User: The target is pantothenate kinase.

Target sequence: MGPGRLKLTPQQALSRLVPHILEMESLAHKRIAIGLAGGPGTGKSTLAAELVTMLNATHPGSAALVPMDGFHMRHAKLEAMGQTDYKGAPHTFEGADFVTFLHHLKTATGVVSGPGYSRKIEDVVEDAFAVQPEVRVLVVEGNYLLLSEGPFAGVRPLLDYAVFIDVPRELVRQRLMKRHGEEGLFTPERNAAHIERNDLPNYDLVSASQDRADVVIELAVER

Starting nanobody, numbered sequentially: QVQLVESGGGLVQAGDSLRVSCAGSGFTFSDFLLGWFRQAPGKEREFVASIYWETQPYYADSVRGRFTISRDNAESMMYLQMNSLKPEDTAVYYCAAFDLSASSSSNFEDYVYWGQGTQVTVSS

Predicted complex (target, then binder):
Amino acid sequence: MGPGRLKLTPQQALSRLVPHILEMESLAHKRIAIGLAGGPGTGKSTLAAELVTMLNATHPGSAALVPMDGFHMRHAKLEAMGQTDYKGAPHTFEGADFVTFLHHLKTATGVVSGPGYSRKIEDVVEDAFAVQPEVRVLVVEGNYLLLSEGPFAGVRPLLDYAVFIDVPRELVRQRLMKRHGEEGLFTPERNAAHIERNDLPNYDLVSASQDRADVVIELAVER
Amino acid sequence: QVQLVESGGGLVQAGDSLRVSCAGSGFTFSDFLLGWFRQAPGKEREFVASIYWETQPYYADSVRGRFTISRDNAESMMYLQMNSLKPEDTAVYYCAAFDLSASSSSNFEDYVYWGQGTQVTVSS
Repeated sequence: MGPGRLKLTPQQALSRLVPHILEMESLAHKRIAIGLAGGPGTGKSTLAAELVTMLNATHPGSAALVPMDGFHMRHAKLEAMGQTDYKGAPHTFEGADFVTFLHHLKTATGVVSGPGYSRKIEDVVEDAFAVQPEVRVLVVEGNYLLLSEGPFAGVRPLLDYAVFIDVPRELVRQRLMKRHGEEGLFTPERNAAHIERNDLPNYDLVSASQDRADVVIELAVER
Repeated sequence: QVQLVESGGGLVQAGDSLRVSCAGSGFTFSDFLLGWFRQAPGKEREFVASIYWETQPYYADSVRGRFTISRDNAESMMYLQMNSLKPEDTAVYYCAAFDLSASSSSNFEDYVYWGQGTQVTVSS
């Protein structure tokens, strides 16, 4: 049996997720991890940030965002592998390091710092965020949280609740084209090629993993 | 001891097909990104194709639509089916394996293993 599927706006999704997570927090005796998975361009990063904000409005200091994005392989490593053109694909991340980091976070008693990714310099930034010891809820956001093979396969067992964010493929393509155009790093032709060559195949791989979620949210456009 | 051995290279005519193979030993095949690189005389080694798991291939633009990469993790084999070969495909083809389970703190050489190469020659 696959997970339940809900068609919700972002606000409707938050309205359902916040009470559910608060209930899980109240029953838990240890730090919990909530996964928000979905392909590139689905809006999962924004939803995750808003979720953290709303949880902290209820219980100040209780939730932290844990993005997978900081676990990209560094550009120099990708150059050595000949893989710079495929940045963003699952094999261009330090997936084993991410699993180790998440495992550490779930048991840590002190401050834990983690890396981020800068699109401006197109590389990893050390110590981009910190998780304080009083945090009880980790909101883990990333594309590959639900993959069943490879280095990321260890993530799903560490998640206490997993949400897959589903957005139609063509809408994702349009969002990615707009986002890359606004970043202004490459020509429209080069952005389109990257999207077709990398982003959309990665979207398809990620979508195939949605059956490993506890719930699938088809994210509708807000009016 | 990680080892990669290519085979199946040879001399073919333009328009022909050829399949090269890579046999791996000494590691858990599924923990690695596997790929093919090629080097023509006087040129830098260039990426041809890679495959993540058995189902997620990536191709250089110059070979997309003509070449098909596959892997068989149970048999520790990777393949490159090369169709519609052109003289510019002439090169030594190298099998490569990239250890995706290694810690990022390891030296680069600890992630990457290369075969010795197999020659593919396409005559016009």

All structures and binding outcomes here are computed, not measured.

Would changing the nanobody's leucine 33 to methionine, tyrosine 52 to phenylalanine, tyrosine 59 to asparagine and serine 104 to aspartate loosen its grip?

Reply: Yes, its predicted grip loosens greatly, and no reliable pose emerges. Originally, Leu33 in CDR1 and Tyr52 in CDR2 rest against target His91, Tyr59's backbone hydrogen-bonds to target Tyr86, and Ser104 in CDR3 hydrogen-bonds to target Asp97. An aspartate might repel Asp97, but no substitution is isolated.

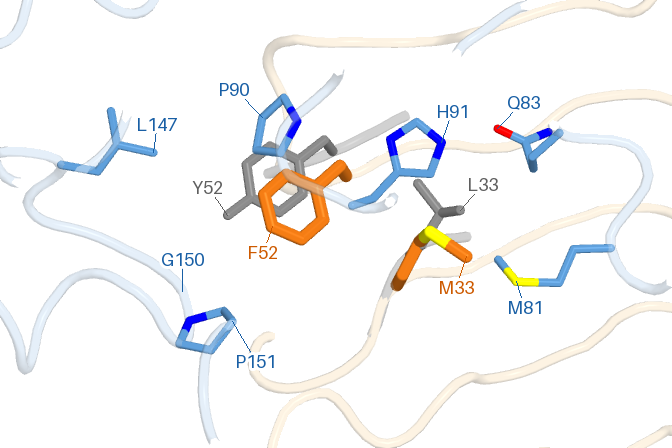
Tyrosine 52 to phenylalanine and leucine 33 to methionine near target Pro90 and His91, with old side chains gray, new ones orange and target residues blue. The close-ups each come from a single predicted structure, whose polar contacts are dashed; the text goes by what most predictions agree on, which may be fewer bonds.

User: Does leucine 33 to arginine, with tyrosine 52 to phenylalanine, tyrosine 59 to leucine and leucine 100 to glycine, raise binding?

Reply: No, it lowers predicted binding, and the pose is uncertain. The incumbent's Leu100 in CDR3 lies against target His91 and Pro151. Glycine removes that side chain while arginine brings charge toward His91, so both plausibly disturb one patch.

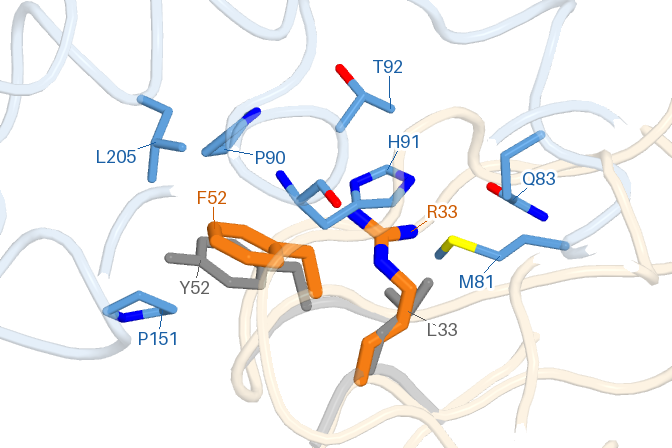
Tyrosine 52 to phenylalanine and leucine 33 to arginine, overlaid on the earlier pose near target His91.

User: How does tyrosine 52 to tryptophan, with phenylalanine 98 to tyrosine, rank against the incumbent?

Reply: Far below it in predicted binding, without a dependable pose. Tyr52 fits against target Pro90, His91 and Leu205, where a larger ring may not. Phe98 in CDR3 meets target Met81.

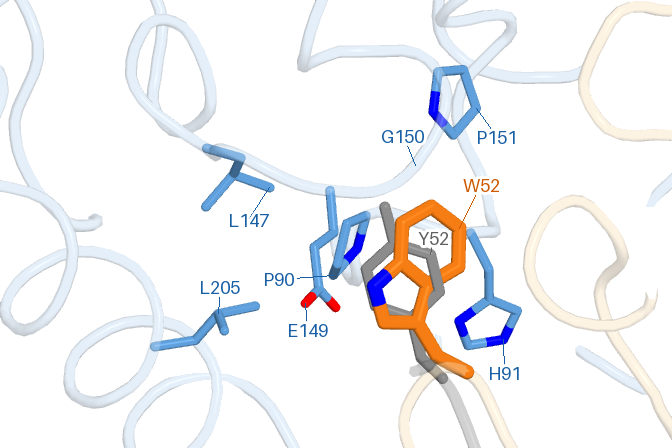
Tyrosine 52 to tryptophan near target Pro90, His91 and Leu205.

User: Would tyrosine 52 to tryptophan, serine 101 to glycine and serine 103 to leucine cost grip?

Reply: Yes, the predicted loss is large, with no settled pose. These CDR3 serines only graze target Ala96 and Asp97, respectively, so suspicion again falls on Trp52.

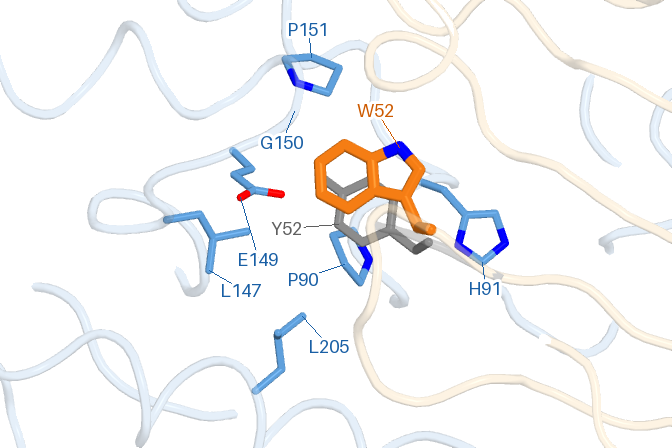
Tyrosine 52 to tryptophan, overlaid on the earlier pose near target Pro90 and His91.

User: Say whether tyrosine 52 to leucine, phenylalanine 98 to isoleucine and phenylalanine 108 to tyrosine raise binding.

Reply: They don't; predicted binding drops sharply and the pose is unresolved. Two flat rings disappear, and Phe108 in CDR3, which contacts target Ala80, gains a hydroxyl. Tyr52's particular shape may matter, though it never changes alone.

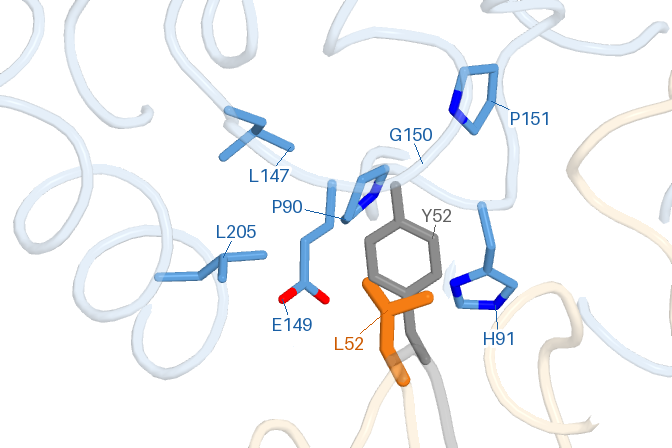
Tyrosine 52 to leucine near target Pro90, His91 and Leu205.

User: Where does tryptophan 53 to asparagine, with phenylalanine 98 to tyrosine, rank?

Reply: About level with the incumbent in the predictions, so it is not kept. Trp53 in CDR2 covers target Leu147, Glu149 and Leu205 and hydrogen-bonds to Glu149's backbone; Asn53 merely brushes the latter two. Tyr98 trades target Met81 for Met73 and a hydrogen bond to Lys77, which the nanobody's Tyr111 stops touching. Trp53 looks dispensable, and Tyr98 being tolerated here further implicates Trp52 in the third step.

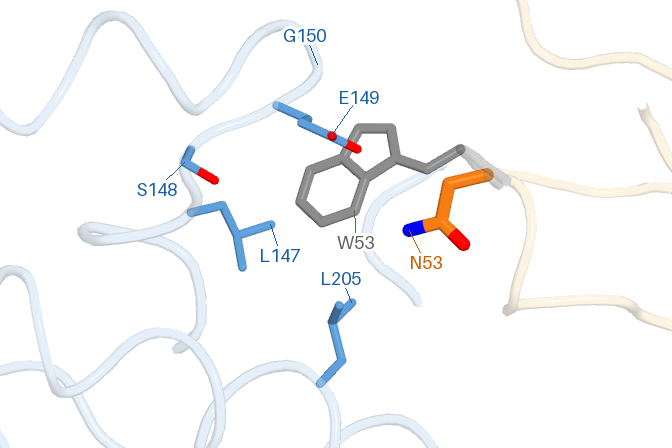
Tryptophan 53 to asparagine near target Leu147, Glu149 and Leu205.

User: Would tryptophan 53 to tyrosine, leucine 100 to methionine, serine 104 to tryptophan and phenylalanine 108 to valine loosen the grip?

Reply: Yes, greatly, by prediction, leaving no credible pose. Little Ser104 sits against target Glu94 and bonds to Asp97 through both backbone and side chain. Tryptophan lacks its hydroxyl and may crowd the site.

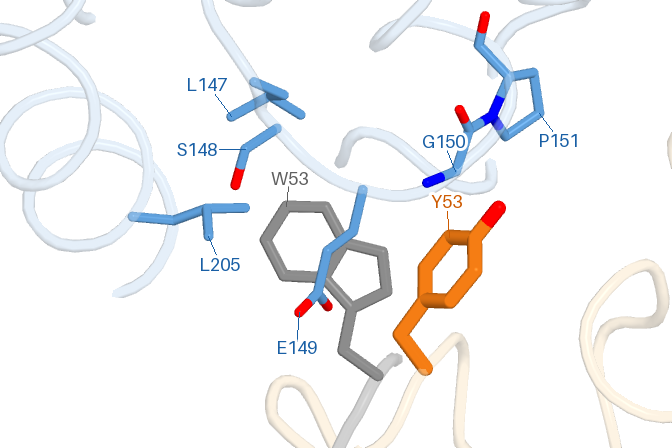
Tryptophan 53 to tyrosine near target Leu147, Glu149 and Leu205.

User: Do leucine 100 to tyrosine, serine 104 to proline and phenylalanine 108 to lysine raise binding?

Reply: No, predicted binding falls steeply, and the pose is unreliable. Proline has neither a hydroxyl nor a backbone NH to offer target Asp97. Tyrosine could also crowd target His91, and lysine puts charge by nonpolar Ala80.

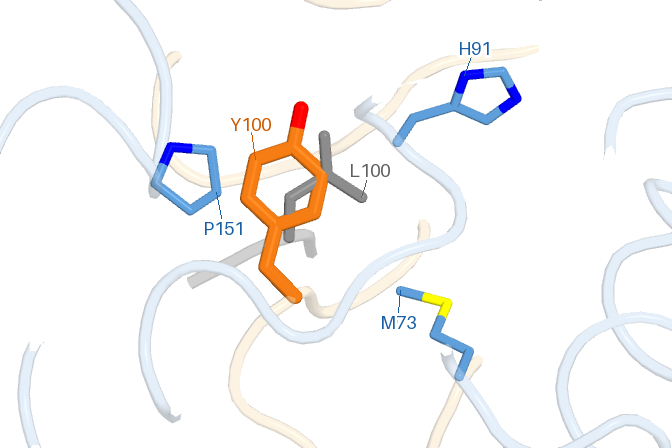
Leucine 100 to tyrosine near target Met73, His91 and Pro151.

User: How should tryptophan 53 to asparagine, leucine 100 to isoleucine and serine 103 to phenylalanine be ranked?

Reply: Far below the incumbent in modelled binding, with no clear pose. Asn53 is tolerated in the sixth step, so the likelier causes are isoleucine's different branching against target His91 and Pro151, or a bulky ring beside target Asp97.

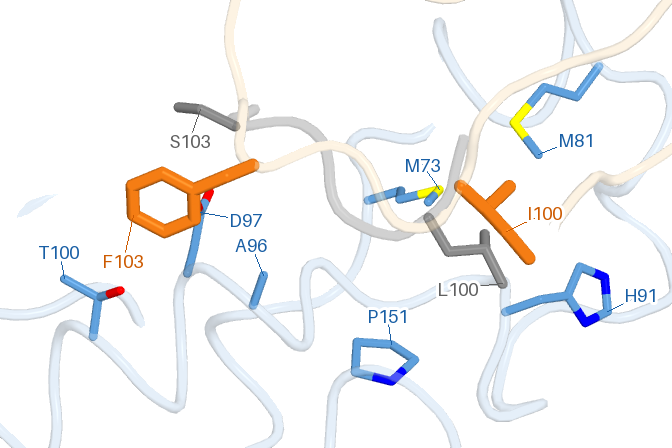
Leucine 100 to isoleucine and serine 103 to phenylalanine near target His91, Asp97 and Pro151.

User: Would a variant with leucine 33 to asparagine and tryptophan 53 to aspartate lose grip?

Reply: Yes, a great deal, in predictions that find no convincing pose. Asparagine makes the contact with target His91 polar, and aspartate may be repelled by target Glu149.

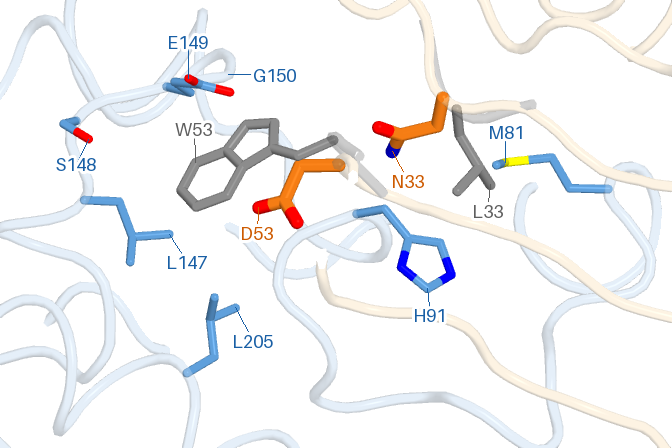
Tryptophan 53 to aspartate and leucine 33 to asparagine, overlaid on the earlier pose near target Glu149 and His91.

User: Say whether tryptophan 53 to leucine, with phenylalanine 108 to isoleucine, raises binding.

Reply: It does, by a large predicted margin, and this becomes the incumbent. Leu53 keeps contact with target Glu149 but gives up Leu147, Leu205 and the hydrogen bond. Ile108 only skims target Ala80. These reduced contacts don't explain the gain; perhaps smaller hydrophobic side chains let the rest seat better.

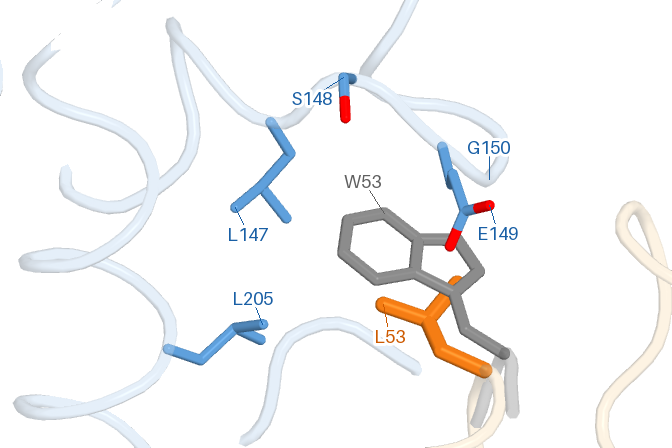
Tryptophan 53 to leucine near target Leu147, Glu149 and Leu205.

User: How does tyrosine 58 to phenylalanine, with isoleucine 108 to tryptophan, rank?

Reply: Far below the new incumbent in predicted binding, with the pose in doubt. Tyr58 in CDR2 nestles against target Tyr86, Ala89 and His91. Phenylalanine keeps the ring, so the missing hydroxyl or the added bulk by target Ala80 could be responsible.

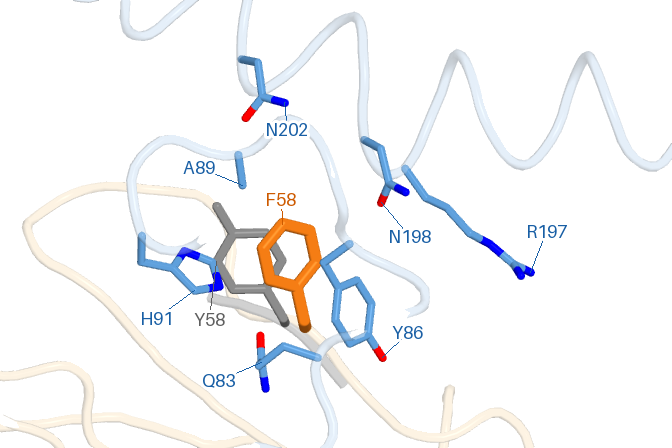
Tyrosine 58 to phenylalanine near target Tyr86, Ala89 and His91.

User: Would aspartate 31 to asparagine, glutamine 56 to methionine and proline 57 to threonine loosen the grip?

Reply: No, the predicted grip tightens, and all three carry forward. In CDR2, Gln56 touches target Leu205, while Met56 also reaches Pro201, a nonpolar helical surface that should suit it. Leu53 now meets Leu205 too. Asn31 in CDR1 newly grazes target Gly150, and position 57 still has no lasting contact. The credit cannot be divided.

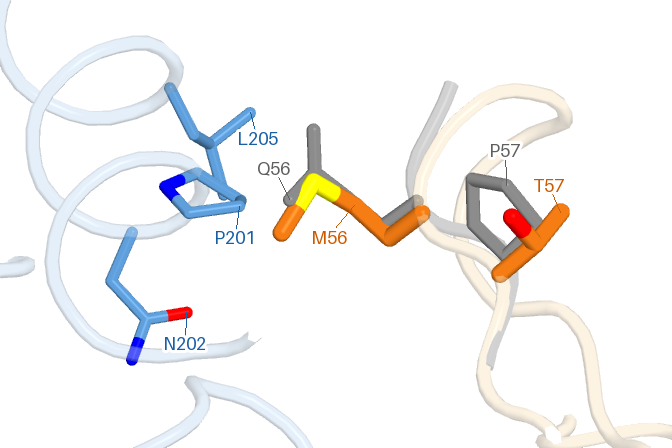
Glutamine 56 to methionine and proline 57 to threonine near target Pro201 and Leu205.

User: Do leucine 33 to glycine and tyrosine 111 to arginine raise binding?

Reply: No, predicted binding plunges, with no trustworthy pose. Glycine removes Leu33's packing against target Gln83 and His91. Tyr111 in CDR3 leans on target Lys77, which could repel arginine.

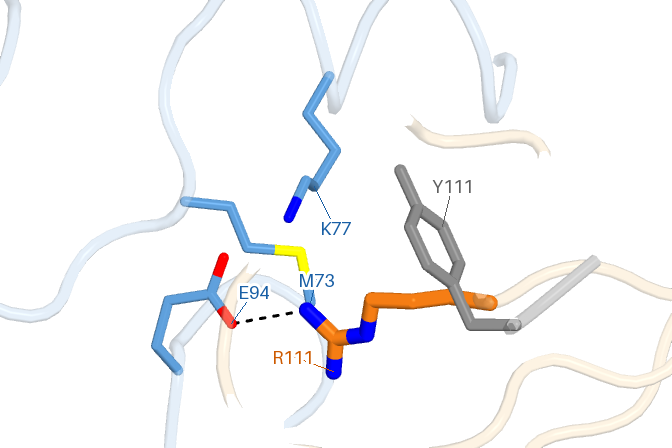
Tyrosine 111 to arginine near target Met73, Lys77 and Glu94.

User: Where do tyrosine 59 to asparagine, serine 106 to valine, asparagine 107 to proline and valine 112 to serine rank?

Reply: Above the incumbent in predicted binding, and all four are kept. Asn59 retains the backbone hydrogen bond to target Tyr86, which needs no particular side chain. The three CDR3 positions have no stable target contact before or after, so they may act through loop shape. Elsewhere, Ser103 gains a hydrogen bond to target Asp97, and framework Phe47 picks up target Gly82 and Gln83 as framework Phe37 leaves Gly82.

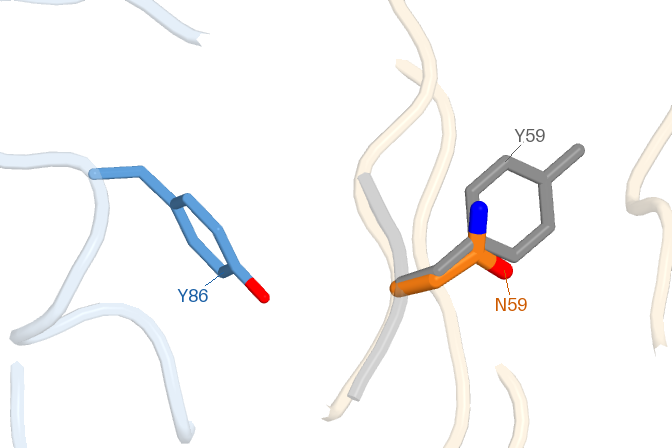
Tyrosine 59 to asparagine near target Tyr86.

User: Would tyrosine 58 to serine, serine 101 to valine and isoleucine 108 to tryptophan cost grip?

Reply: Yes, the predicted grip loosens greatly. Ser58 keeps target Tyr86 but loses Ala89 and His91. Val101 presses on target Pro151, which serine only brushes, and Trp108 still meets Ala80. Leu33 gains target Met81 and Met56 trades Pro201 for Pro90, while Phe47 loses Gln83 and Tyr86. Removing the ring plausibly unsettles this face, though Trp108 accompanies both substitutions at 58.

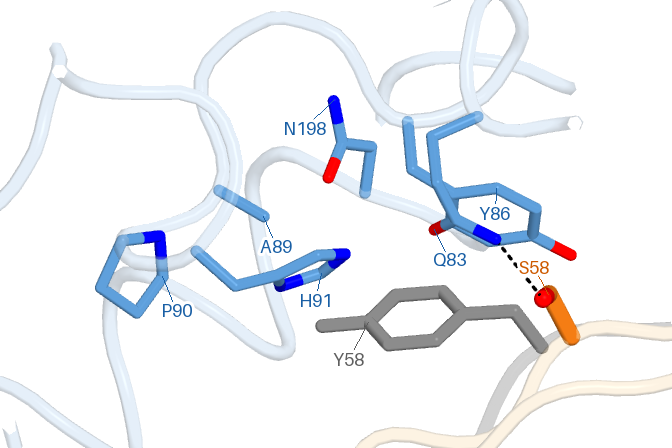
Tyrosine 58 to serine near target Tyr86, Ala89 and His91.

User: Which design is best overall, and what does this target want?

Reply: The fifteenth step's design, which has a confidently modelled interface and far stronger predicted binding than the start.

Final sequence: QVQLVESGGGLVQAGDSLRVSCAGSGFTFSNFLLGWFRQAPGKEREFVASIYLETMTYNADSVRGRFTISRDNAESMMYLQMNSLKPEDTAVYYCAAFDLSASSSVPIEDYSYWGQGTQVTVSS

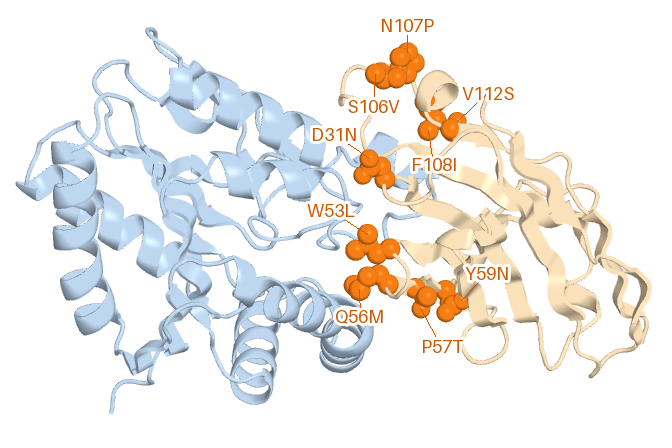
The final complex, with the target pale blue, the nanobody pale orange and side chains differing from the start as orange spheres.

The predictions favor surrounding target His91 with leucines at nanobody positions 33 and 100 and tyrosines at 52 and 58. They favor small hydrogen-bonding serines at 103 and 104 for target Asp97, and medium hydrophobic side chains at the edges: Leu53 by Glu149 and Leu205, Met56 by Pro201, and Ile108 by Ala80. The nanobody's Phe37 and Phe98 cover target Met81, Phe47 meets Tyr86, and Tyr111 meets Lys77. Position 59 contributes through its backbone.

They disfavor disturbing the residues around His91, placing like charges by target Asp97, Glu149 or Lys77, and putting tryptophan at 52, 104 or 108. Because every step combines substitutions, each single-position preference remains an inference.